A site made largely of loops poses an awkward chemical problem. Its backbone carbonyls and amides can hydrogen bond with water, and its greasy side chains lie among charged ones, so a binder has to cover the nonpolar patches while repaying each polar group for the water it loses. The site considered here belonged to an NADH-quinone oxidoreductase from Chloroflexota, possibly a single domain of it, and the binder was a 91-residue miniprotein.

Target sequence: MTTMLNIDDIAARLKAKFGKGISPANDCLEVTPTLLPQVAEYLKTTPGMDFDFLDMVTAVDYADRFEMVYRLLSTRNNSLVSIKVKCDKAKPVVPSLANLWQGASLQEREIYDLLGIEFSGHPDMRRIVLWEGYQGHPLRKDFKDRVYGAGN

Starting binder: GNYPKPFVFRIRSDGVVLAVIVNISVEDGNVRVNVEARGSSEYFEDKQREYRPELKEFEKALEEAIKKAGGKLSYEEIDELVDELAKKFFN

All the structures and outcomes below were predicted by computation, and none was tested in an experiment.

At the start, the binder's first strand paired with the target backbone at R146 and Y148. Its second strand met target V129 and L139, its opening loop touched W131, and its second helix lay against Y148. Each step mutated the running best, initially this design, and was compared with it.

The first step, I11L/A19V, was expected to make little difference. In the binder's first strand, L11 rested against target Y148, which isoleucine had only grazed. In the second strand, V19 reached target P138 as well as L139. However, binder V8 lost P138, and R10 lost its hydrogen bond to the backbone of target D145. Gains and losses may have cancelled, and the starting design was retained.

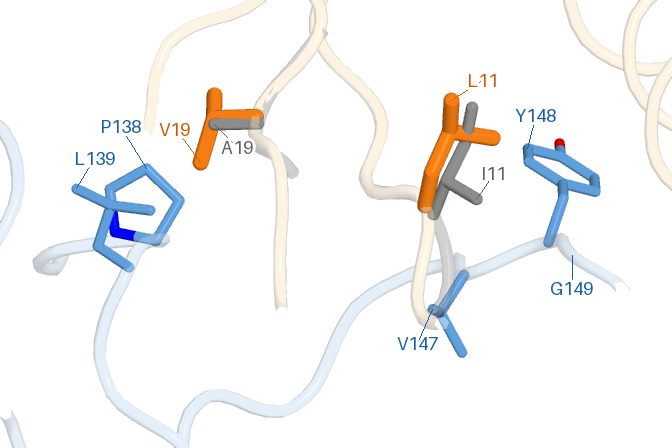
I11L and A19V near target P138, L139 and Y148, with old side chains in gray, new ones in orange and target residues in blue. These views use one predicted model apiece and draw its polar contacts as dashes; the description keeps to bonds found in a majority of the models.

N91Q also left the prediction about where it was, and was not kept. The binder's terminal asparagine had touched target Y148 and hydrogen bonded to the backbone of G149, whereas the longer glutamine made no lasting contact. Chain ends are often mobile, which may be why these interactions counted for little.

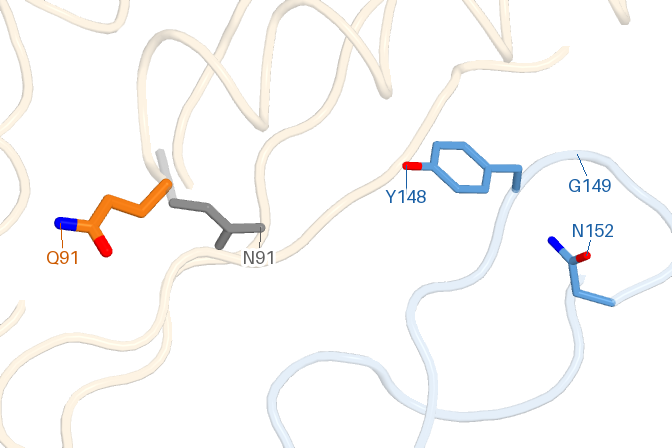
N91Q beside target Y148, G149 and N152.

K5T was expected to hurt. Lysine in the binder's opening loop had lain against target W131, and the short threonine scarcely reached it. New contacts formed elsewhere with target V147 and L130, but the first strand lost hydrogen bonds to R146 and D145, along with R10's contact with P138. Lysine's methylene chain probably suited the broad indole ring better, so it stayed.

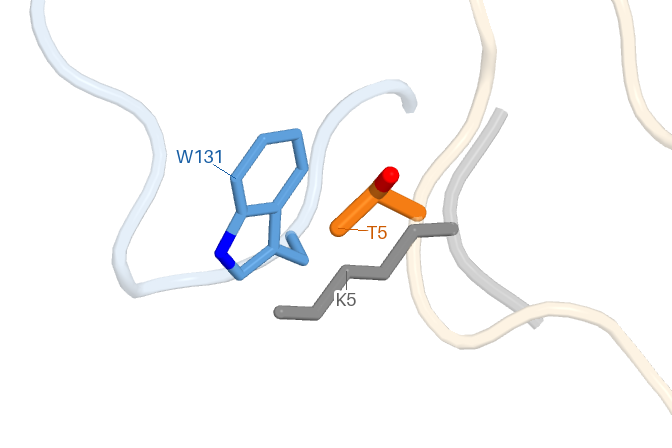
K5T next to target W131.

For R38L/D79E, the predicted effect was roughly neutral. In the binder's third strand, leucine gave up arginine's salt bridge with target E110, kept L114 and added V129. In the second helix, E79 retained a backbone hydrogen bond with target R146 but not aspartate's salt bridge, and binder V8 lost its hydrogen bond to R146. Extra nonpolar contact may have offset the missing charge pairs. Neither mutation was adopted.

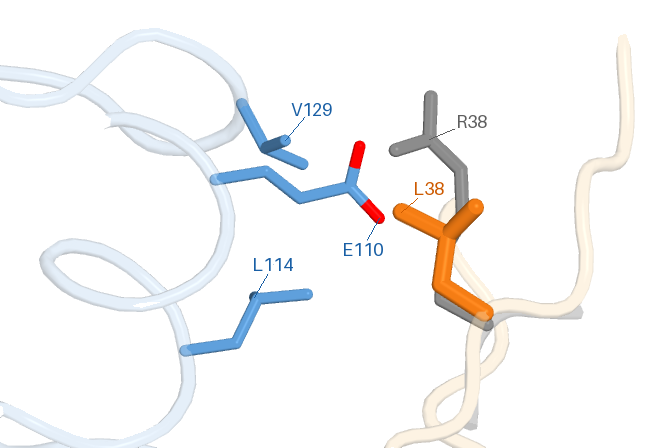
R38L with target E110, L114 and V129.

The pair R10Y/A19F was expected to hurt and was discarded. Binder R10 had reached from the first strand to target P138, F143 and V147, hydrogen bonding to the backbone of R140, F143 and D145, while A19 had sat against L139. With aromatic rings at both positions, the binder could not be placed reliably. Either ring might have crowded the interface.

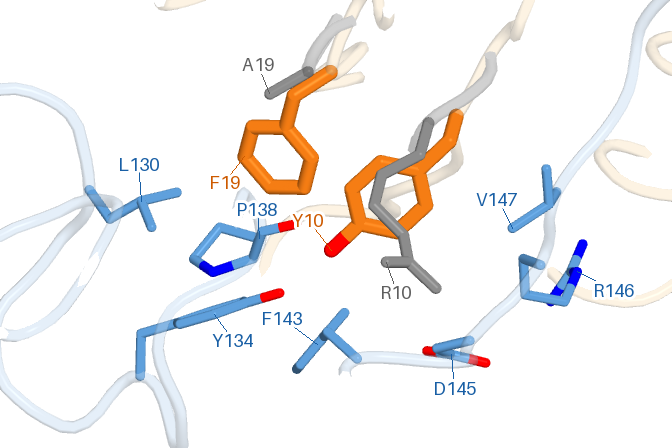
R10Y and A19F among target L130, Y134, P138, F143 and R146.

On its own, R10H was likewise expected to hurt, and again no dependable arrangement emerged. This time position 10 alone was responsible. Histidine is shorter than arginine and mostly uncharged at neutral pH, so it plausibly could not serve the backbone carbonyls of the target loop. The starting design remained the running best.

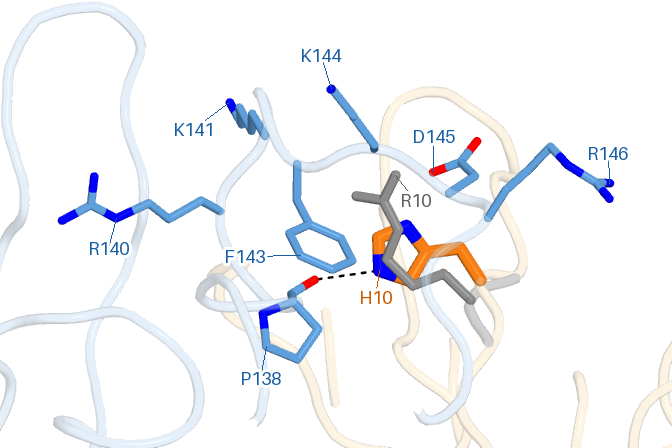
R10H facing target P138, R140, F143 and D145.

I21M, in the binder's second strand, was expected to weaken binding and was dropped. Methionine touched target V129 just as isoleucine had. Binder S41 gained a hydrogen bond with target T58, but V8 lost P138 and R12 lost its bond to the backbone of K141. A flexible side chain may have supported the sheet less well than a β-branched one, though the local contact offered no explanation.

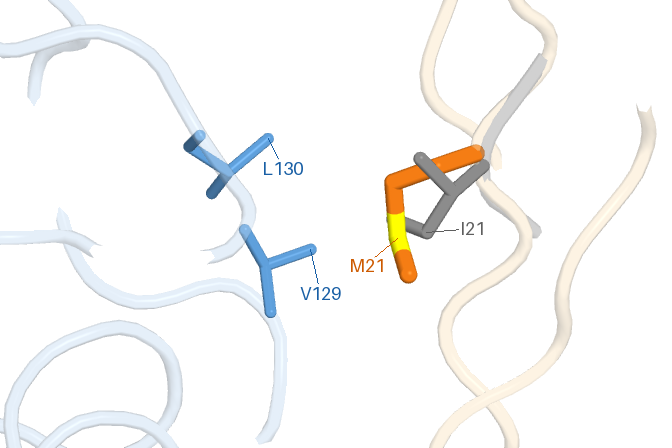
I21M near target V129 and L130.

R10K was expected to help, and it became the running best. Lysine preserved the strand pairing with target R146 and Y148 and the contacts with P138 and V147. Its side chain hydrogen bonded to the backbone of P138, R140 and F143, where arginine had used R140, F143 and D145. Elsewhere, binder D83 gained contact with target R146 as V8 lost its hydrogen bond there. The compact ammonium group seemed to fit this cluster of carbonyls better than a wide, flat guanidinium.

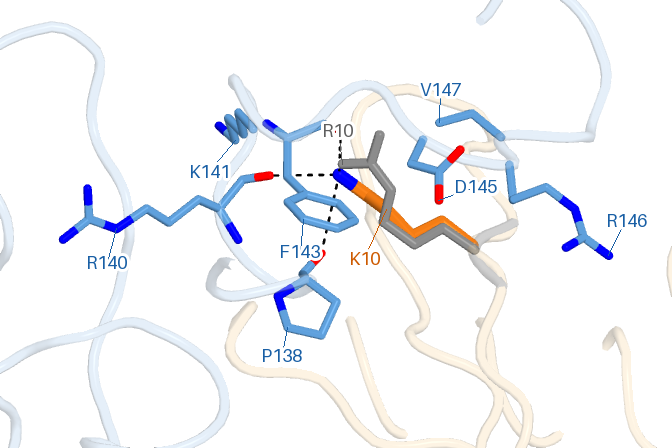
R10K with target P138, R140, F143, D145 and V147.

A large predicted loss followed from I21A/A86S, which was rejected. Binder I21 had covered target V129, and A86 in the second helix had met the Y148 ring. After the change, the complex had no trustworthy geometry. Trimming one hydrophobic side chain and making another polar could have weakened separate patches at once, but their shares could not be separated.

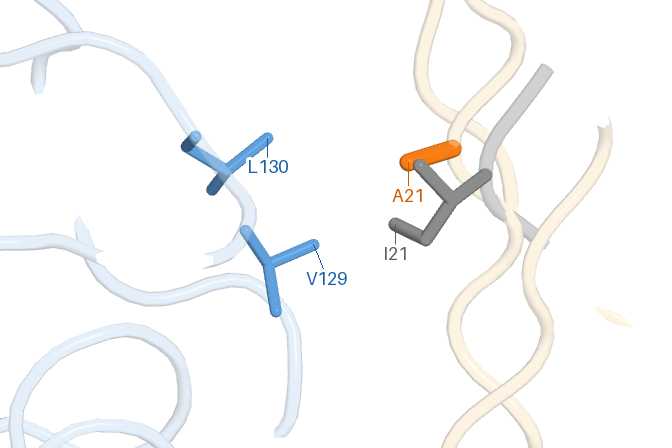
I21A beside target V129 and L130.

V82A was expected to hurt, so valine was retained. Neither residue at this position in the second helix made steady contact with the target, yet neighbouring binder D83 stopped lying against target R146. The effect was presumably indirect, with the smaller side chain giving the helix less support within the binder.

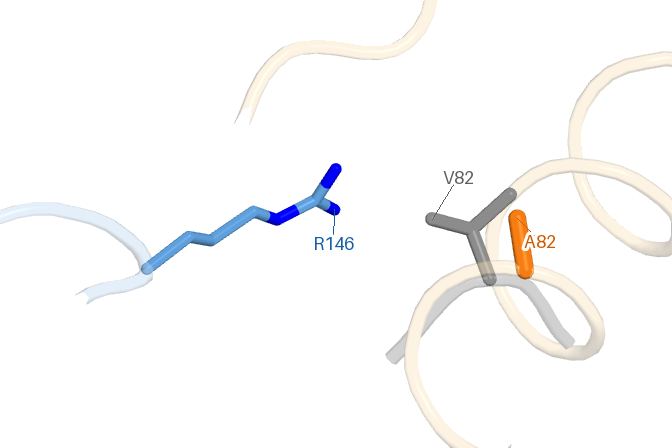
V82A in the vicinity of target R146.

K5N/A19S was expected to hurt badly and went no further. Binder K5 had covered target W131 and A19 had touched L139, but with the replacements no convincing complex was obtained. Both put short polar groups opposite hydrophobic surfaces. The loss at position 5 echoed K5T, although the serine's contribution remained unknown.

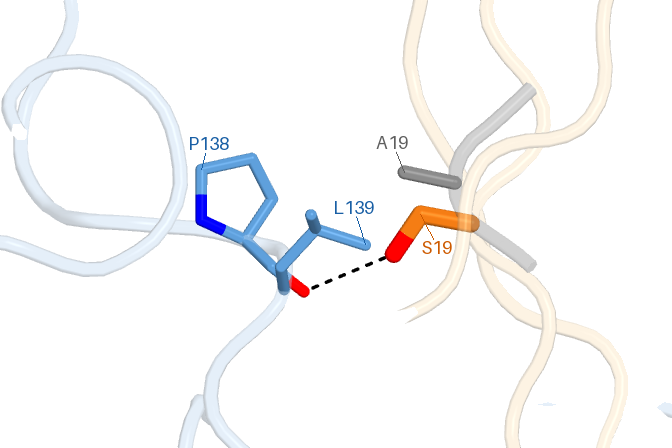
A19S near target P138 and L139.

With R12I/D83W, essentially no change was predicted, and the R10K design stood. In the first strand, isoleucine gave up arginine's contacts with target K141 and N152, touched V147 and extended the backbone pairing from Y148 to A150. In the helix, tryptophan lay against target R146 and Y148, sacrificing aspartate's salt bridge with R146. Meanwhile, binder F90 and N91 lost their hydrogen bonds to target G149, and N91 left Y148. The interface appeared to have traded one set of contacts for another.

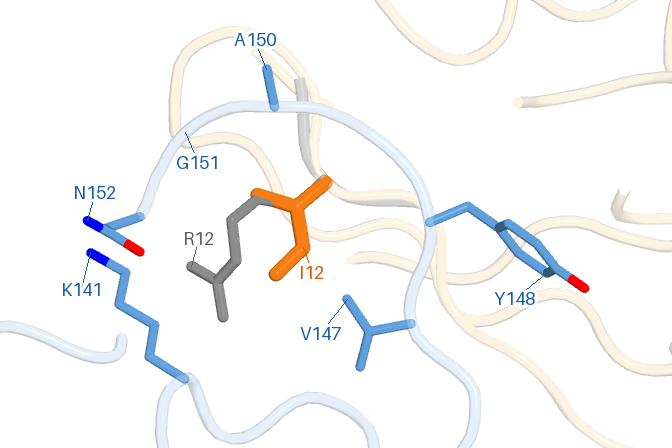
R12I with target K141, V147, Y148, A150 and N152.

The single mutation A86E was expected to hurt severely and was set aside. Alanine had fitted against target Y148, whereas glutamate held no steady contact and the binder shifted. Binder F9 lost target R146, and K10 lost both V147 and its backbone pairing with R146. There was probably too little room beside the tyrosine for a larger, charged group, and the disturbance spread to the strand.

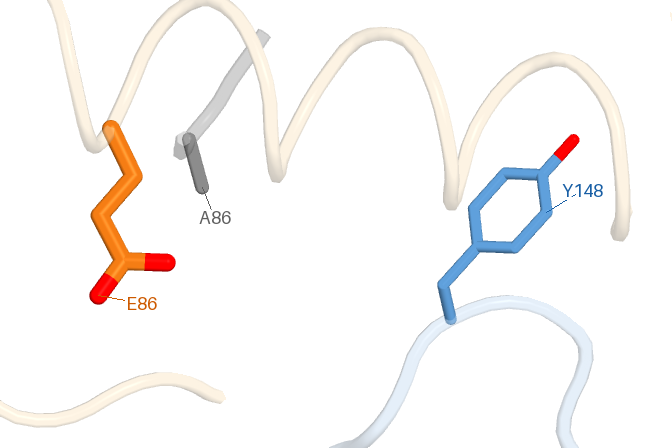
A86E next to target Y148.

R12E/V82I was expected to help, and both mutations joined R10K in the running best. Binder E12 kept the backbone pairing with target Y148 and touched V147, abandoning arginine's contacts with K141 and N152. I82, like valine, had no steady contact with the target, and binder D83 no longer lay against R146. A negative charge might have suited a loop bearing K141, K144 and R146, or isoleucine might have filled the binder's interior better. The step could not distinguish these possibilities.

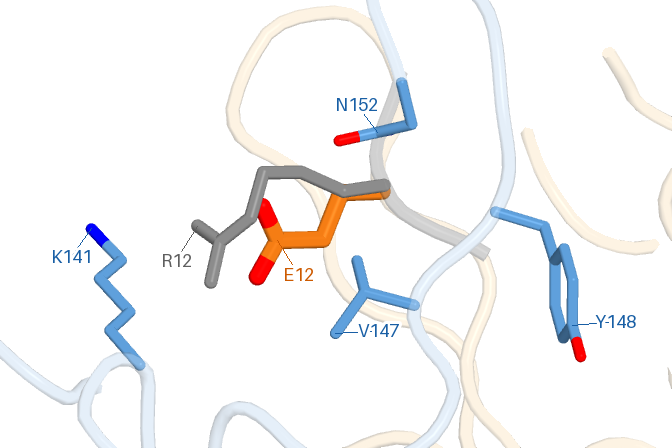
R12E among target K141, V147, Y148 and N152.

P6Q, in the opening loop, was expected to hurt, and proline was kept. Proline had touched target W131; glutamine touched both L130 and W131 and hydrogen bonded to the backbone of V129 and W131. Further contacts appeared with target P138, L130 and V129, but binder K5 lost W131, E12 lost V147 and V17 lost L139. Proline's rigidity may have organized the loop in a way that new hydrogen bonds could not replace.

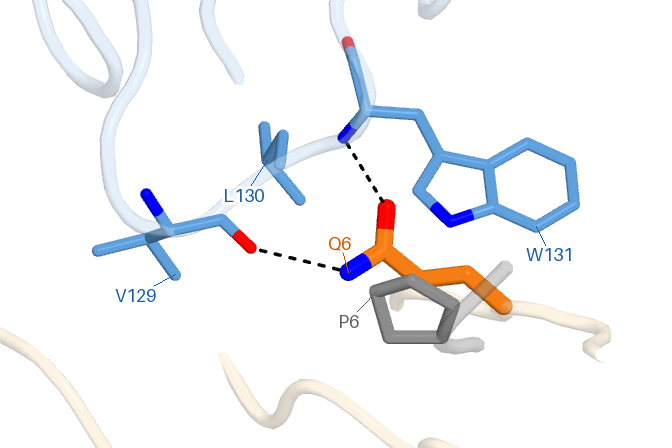
P6Q beside target V129, L130 and W131.

K10E/D83H was expected to do great harm and was not carried forward. Binder K10 had bonded to the backbone of target P138, R140 and F143, and D83 had touched and hydrogen bonded to Y148. The mutant yielded no reliable placement. A carboxylate cannot donate hydrogen bonds and would repel carbonyl oxygens, making position 10 the likelier cause, though the histidine was not examined separately.

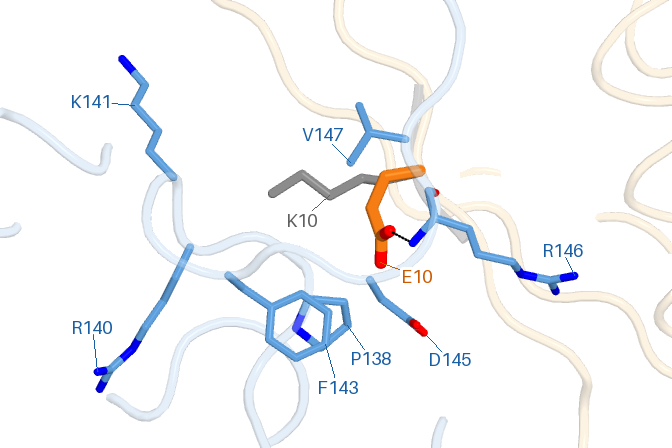
K10E facing target P138, R140, F143 and R146.

K5R/A19V was expected to help and became the running best. Binder R5 lay against target W131, as lysine had, and V19 added P138 to alanine's contact with L139, while binder V8 lost P138. Arginine can stack on an indole, and valine offers more hydrophobic surface than alanine. Since A19V had brought no net gain alongside I11L, the benefit could have come from arginine, from valine in this new background, or from both.

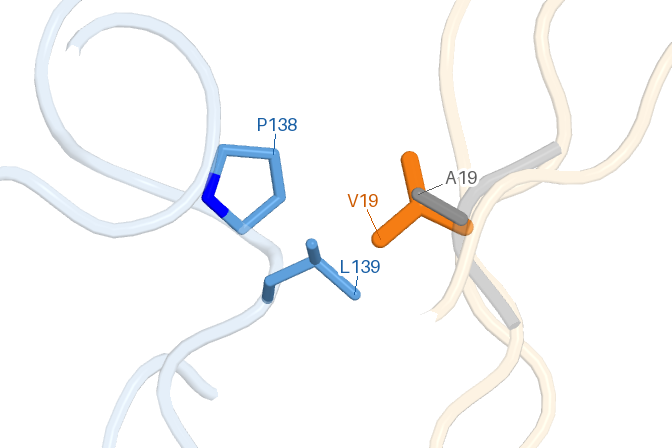
A19V with target P138 and L139.

That design was the overall best, carrying K5R/R10K/R12E/A19V/V82I. Its predicted binding was far better than that of the start, and its interface was modelled with confidence. In the final model, binder E12 also formed a salt bridge with target K144.

Final binder: GNYPRPFVFKIESDGVVLVVIVNISVEDGNVRVNVEARGSSEYFEDKQREYRPELKEFEKALEEAIKKAGGKLSYEEIDELIDELAKKFFN

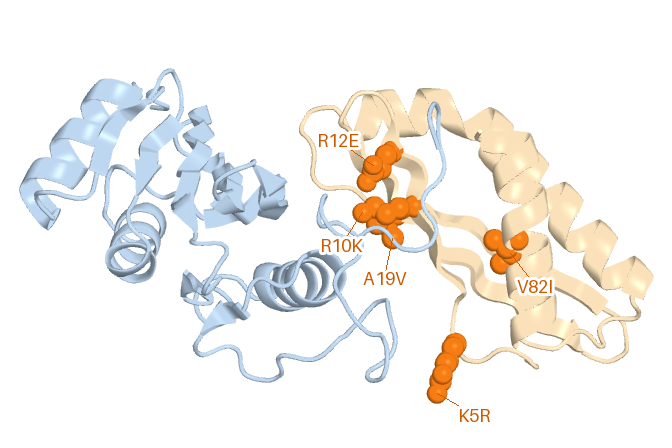
The final complex, with the target in pale blue, the binder in pale orange and side chains that differ from the start as orange spheres.

For this target, the predictions favored a binder strand paired with the backbone at R146 and Y148, with a long, positive hydrogen bond donor at position 10 reaching the carbonyls of P138, R140 and F143. Lysine did best there, and designs with a ring or an acid fared worse. Target Y148 was best met by a small nonpolar residue at binder position 86, flanked by F9, D83 and K87. At target W131, the predictions preferred a long cationic side chain at position 5 followed by proline, while the V129, P138 and L139 surfaces suited β-branched hydrophobic residues, isoleucine at 21 and valine at 17 and 19. Glutamate at 12 and isoleucine at 82 were favored as a pair, whereas the contacts of N91 and the salt bridges of R38 and D79 appeared more negotiable. The changes to avoid, according to the models, were short polar groups opposite the hydrophobic patches, a bulky charge at 86, loss of proline at 6, and trimming the supporting side chain at 82.